Our target was the purine-binding chemotaxis protein CheW from Granulicella aggregans: MPAEDPRAGKHLVFRLATEDFAIRVASVQEILGIMEITSVPQTVPSVKGVINLRGRVIPVIDLRLRLGFPAQAYSKQTCIVVIRTRFGDSDRFTGVIVDEVSEVVNIVAGDIQDTPDFGISTPSPYLLGMARTNDKVRILLDIEQVLRSHGPITGQP

And we started from this 63-residue minibinder: PLESYKELKPGQWMLVLDEDGDKLPYIYRNEDGKLAMRPLNSDDEQEFDTEEELEAAFEEFSQ

The structures and binding outcomes you'll hear about were all estimated by computation, and none was measured.

At the site, the binder's first strand paired with a CheW strand, through backbone hydrogen bonds from W13 to target G33 and from L15 to target I31. Between them, M14 lay against target L32. From the binder's loops, L17 reached target V25 and V28, L24 met target E103 and V104, and E7 rested on target R54. I'll always flag CheW's residues; the others are the binder's.

In round one, the E7P, W13Y, L15I variant was set against the starting design, and its predicted binding was far inferior. Both residues that paired with CheW's strand had changed, along with the contact to target R54. No reliable pose emerged, so no single swap could be blamed.

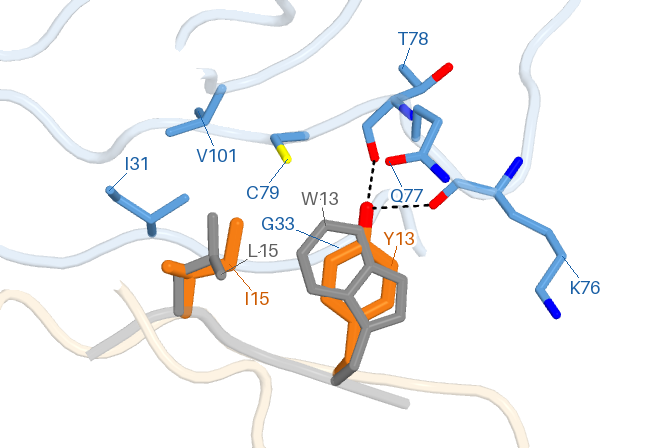
W13Y and L15I near target I31, G33, C79 and V101, with old side chains gray, new ones orange and target residues blue. Here and below, any dashes link polar atoms that lie close in one sampled model; the text counts only contacts that most of the models share.

The bottom line on round two, S4K, L15Q and E19D, was much poorer predicted binding. S4 and E19 had only grazed CheW, whereas L15 had sat against target I31 and V101. A polar glutamine on that greasy patch was the natural suspect, though the variant couldn't be placed with confidence.

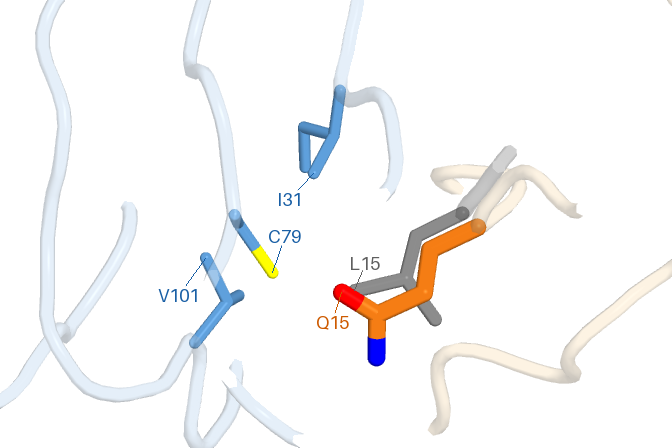
L15Q beside target I31, C79 and V101.

With Q12Y, M14Y and L15W in round three, predicted binding went sharply downward. Q12 had made no lasting contact, but M14 and L15 had covered target L32, I31 and V101. Large rings may have crowded the paired strands, although there was no trustworthy pose to check.

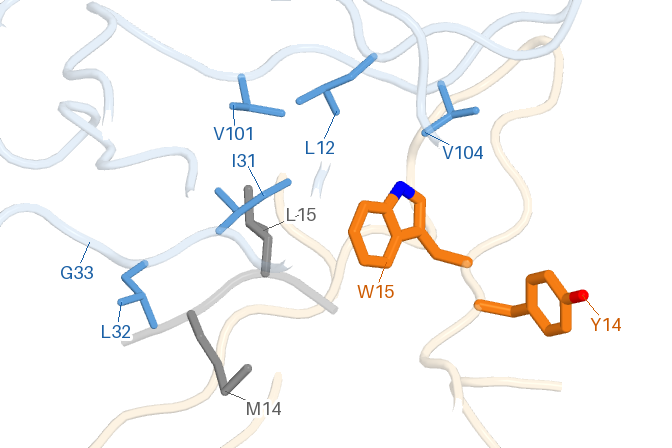
L15W and M14Y, laid onto the earlier design's pose, near target I31, L32 and V101.

Round four set S4G, E7S and D22G against the start, and modelled binding proved superior. Serine kept the contact with target R54, while both glycines stayed at the fringe. W13 picked up target L32, and L17 let go of target V25. Those small shifts didn't explain the gain, but this variant became the current lead.

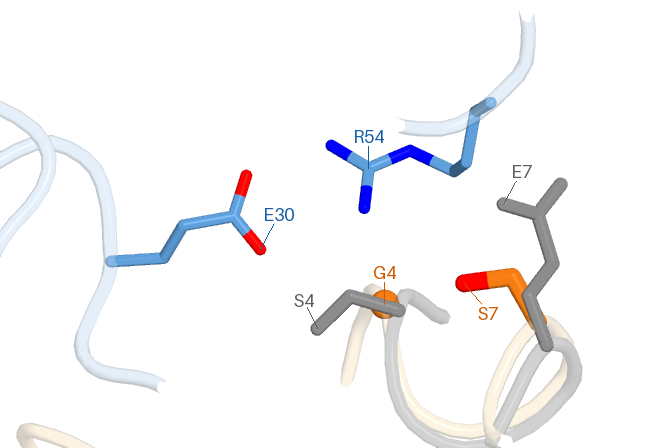
E7S and S4G beside target E30 and R54.

For L40K, alone in round five, the verdict was improved predicted binding. This loop leucine had only brushed target V101 and S102. Lysine hydrogen-bonded to the backbone of both and lay along target S102, suggesting that a long side chain with a donor at its tip suited this strand's exposed carbonyls. The swap was kept.

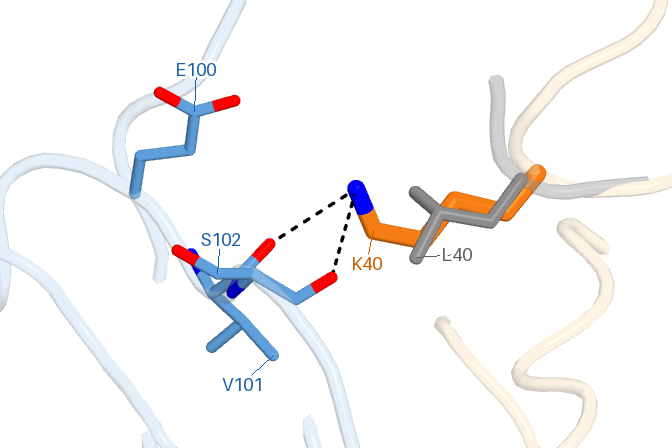
L40K beside target E100, V101 and S102.

Round six, L17A, sent predicted binding steeply down. In the current lead, leucine had nestled against target V28 and I31, while alanine only skimmed target V25 and I31. A methyl group was presumably too short to cover that hydrophobic patch.

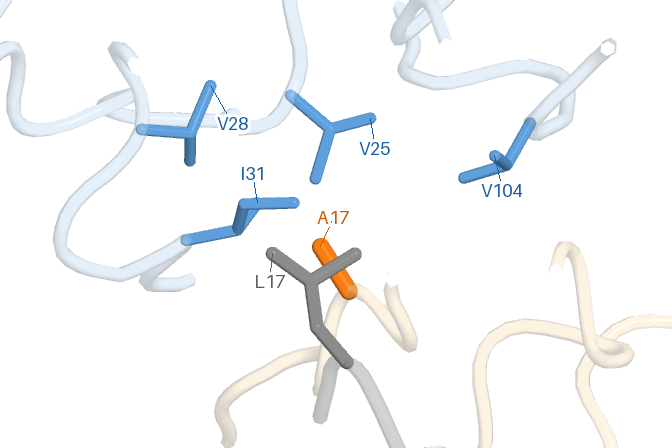
L17A among target V25, V28, I31 and V104.

Round seven compared D20E, Y28E and N41H with the current lead, and computed binding came out better. Position 20 kept its backbone hydrogen bond to target K10, position 28 on the second strand stayed off the interface, and H41 just reached target S102. The contacts offered no clear cause, and all three swaps went forward.

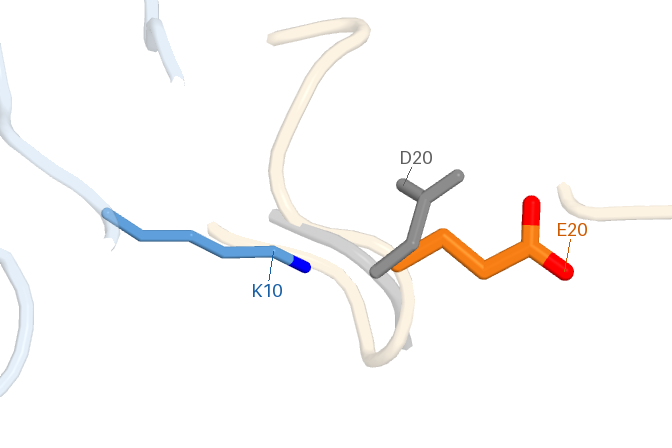
D20E beside target K10.

The upshot of round eight, G21S, F58Y and S62N, was stronger predicted binding. None of the new residues touched CheW steadily, and the latter two sat on the binder's helix. E19 settled against target K10 and V25 as E20 lost its bond to that lysine, so the benefit may have been indirect. This became the current lead.

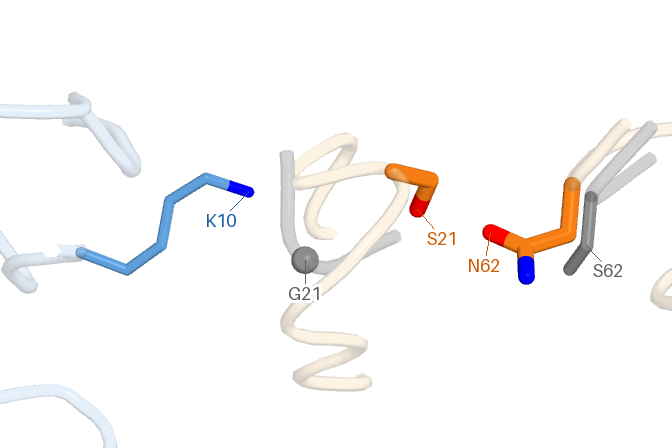
G21S and S62N, shown with target K10.

In round nine, M14K moved predicted binding in neither direction. Lysine preserved methionine's packing against target L32 and added a salt bridge to target E30. Exposed ion pairs often barely repay the cost of shedding water, which may be what happened here. M14 stayed.

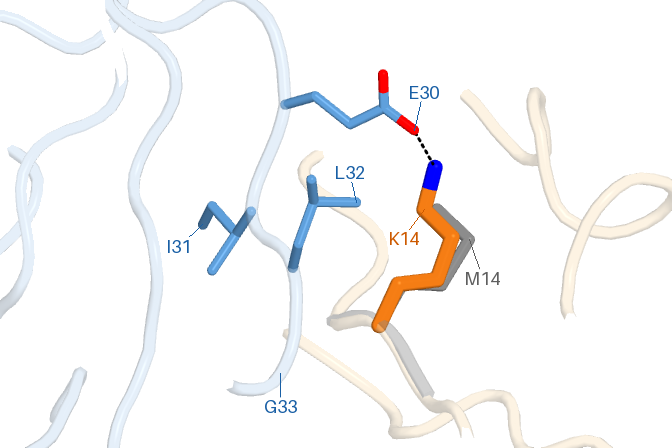
M14K near target E30 and L32.

Set against the current lead, round ten's L15F, L17M and L24I were predicted to bind far worse. The three leucines had covered a largely hydrophobic surface, including target L12, V28, I31, V101 and V104, and without them no dependable pose was found. The replacements were all nonpolar, so shape apparently mattered too.

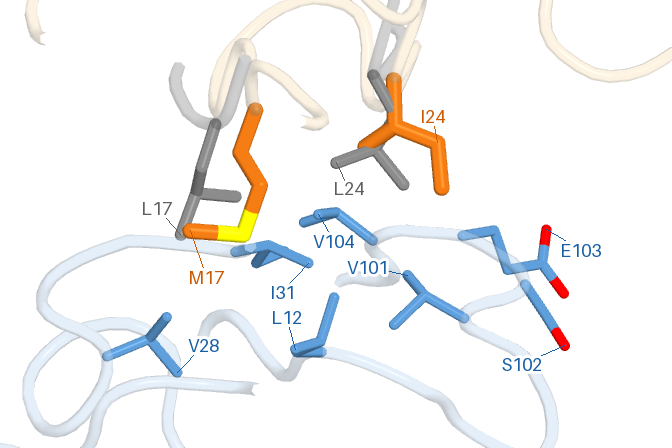
L17M and L24I near target L12, V28, I31, E103 and V104.

The bottom line on S7A, L15I and E19R, round eleven, was poorer predicted binding. Alanine and isoleucine kept their predecessors' contacts, while arginine traded packing on target K10 for a hydrogen bond to target V28's backbone. Meanwhile, L17 lost target I31 and L24 lost target L12. That loosening may have outweighed the polar gains.

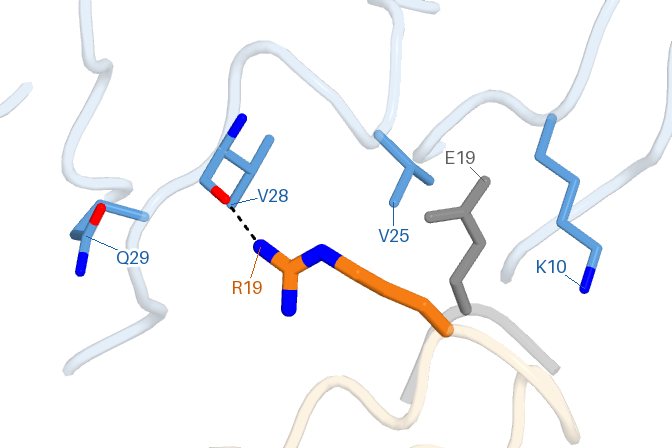
E19R near target K10, V25 and V28.

For round twelve, G4Q, M14T and L24M, the predicted direction was far downward. Q4 reached target E30, and M24 exchanged target V104 for V101. Threonine hydrogen-bonded to target I31's backbone but left target L32, and L17 slid from target V28 and I31 to V104. Disturbed hydrophobic packing seemed a plausible cause, though no swap was isolated.

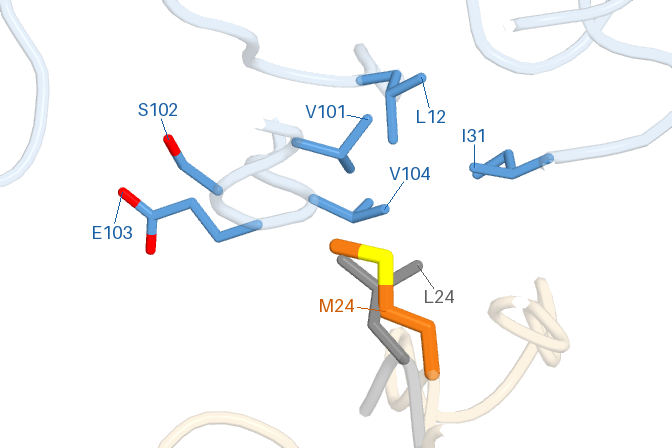
L24M near target L12, V101, E103 and V104.

Round thirteen put W13Q, L15I and L17F up against the current lead, and modelled binding was much weaker. The strand's backbone bonds survived, and F17 even added target V104. But glutamine, despite bonding to target K76's backbone, gave up tryptophan's packing on target G33 and C79, and L24 lost target L12. Strand pairing alone seemed insufficient.

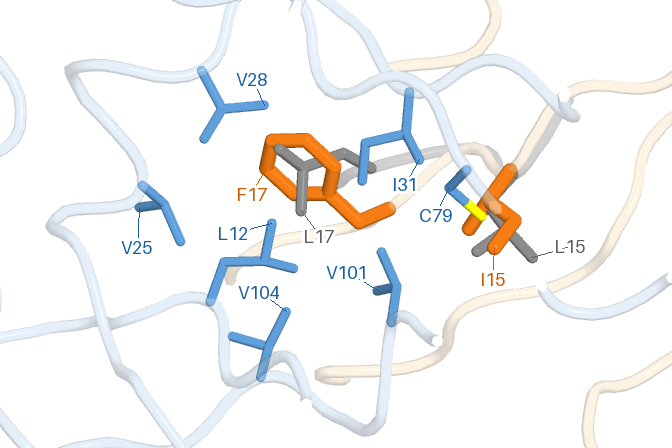
L17F and L15I among target V25, V28, I31, V101 and V104.

The verdict on round fourteen, G4N, S7R and L17T, was far poorer predicted binding. N4 gained a hydrogen bond to target E30, but R7 brought a like charge against target R54, and T17 held target I31 while losing V25 and V28. That echoed the alanine result, hinting again that position 17 needed hydrophobic reach.

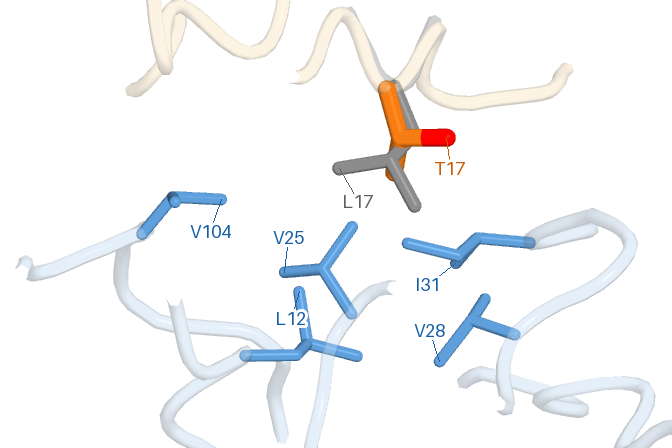
L17T near target V25, V28 and I31.

Round fifteen's L15R, G22I and K40L drove predicted binding sharply lower. No convincing pose emerged, so I can only infer why. Arginine put a charge where leucine had met target I31 and V101, and K40L removed the donor to target V101's backbone, undoing an earlier gain.

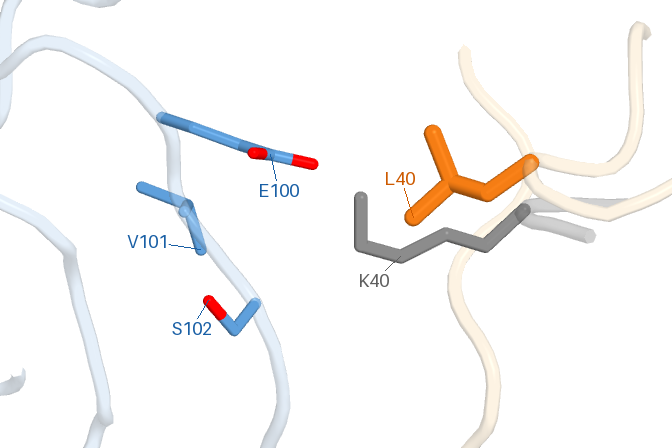
K40L, laid onto the earlier design's pose, beside target E100, V101 and S102.

When E20D was set against the current lead in round sixteen, predicted binding was indistinguishable. Either acid only grazed target K10, so their difference in length probably mattered little. E20 remained.

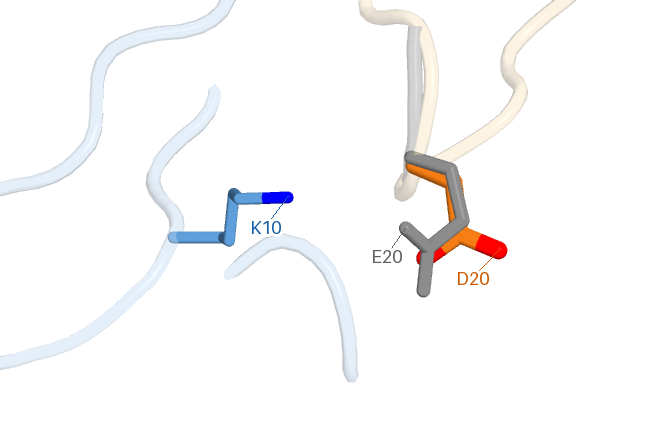
E20D beside target K10.

The upshot of S7D, E19D and N62V in round seventeen was weaker predicted binding. D7 gained a salt bridge to target R54, and position 62 stayed off the interface. The shorter D19 kept its backbone bond to target K10 but stopped packing against that lysine and target V25, while L17 lost target I31. Lost packing may have cost more than the ion pair returned.

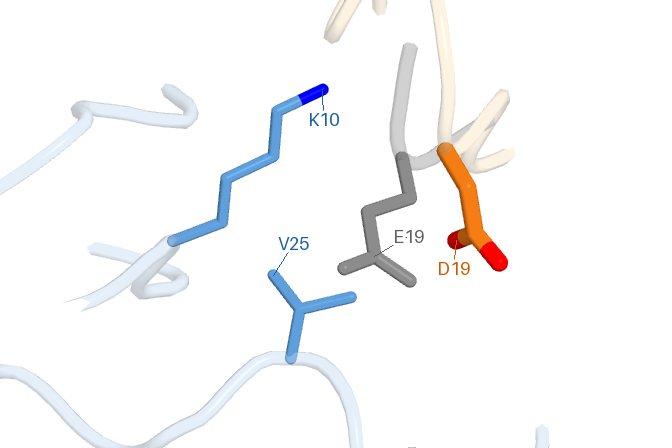
E19D near target K10 and V25.

So the best design overall came from round eight, and it was predicted to bind far better than the start, with a confidently modelled interface. It carried S4G, E7S, D20E, G21S, D22G, Y28E, L40K, N41H, F58Y and S62N.

Here is its sequence: PLEGYKSLKPGQWMLVLDEESGKLPYIERNEDGKLAMRPKHSDDEQEFDTEEELEAAYEEFNQ

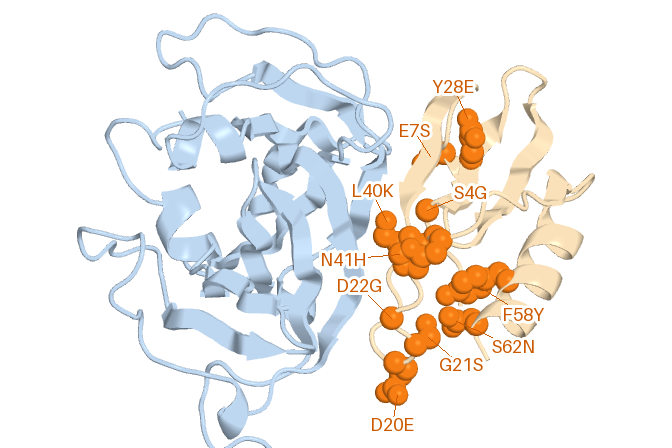
The whole final complex, with the target pale blue, the binder pale orange and side chains that differ from the start as orange spheres.

What, then, does CheW want? The predictions favored a strand paired with target I31 and G33, carrying tryptophan at 13 over target G33 and C79, a long side chain at 14 against target L32, and leucine at 15 against target I31 and V101. Around it they favored two loop leucines, L17 on target V25, V28 and I31, and L24 on target L12, E103 and V104.

At the rim, they favored lysine at 40, donating to target V101's backbone, the only gain traced to a single swap. Glutamate at 19 across target K10 and V25, and serine at 7 by target R54, had less direct support.

They argued against shrinking L17, and against replacing L15: every variant that did so fared worse, though always with other swaps alongside. And they gave no reason to trade snug hydrophobic packing for an extra salt bridge or hydrogen bond.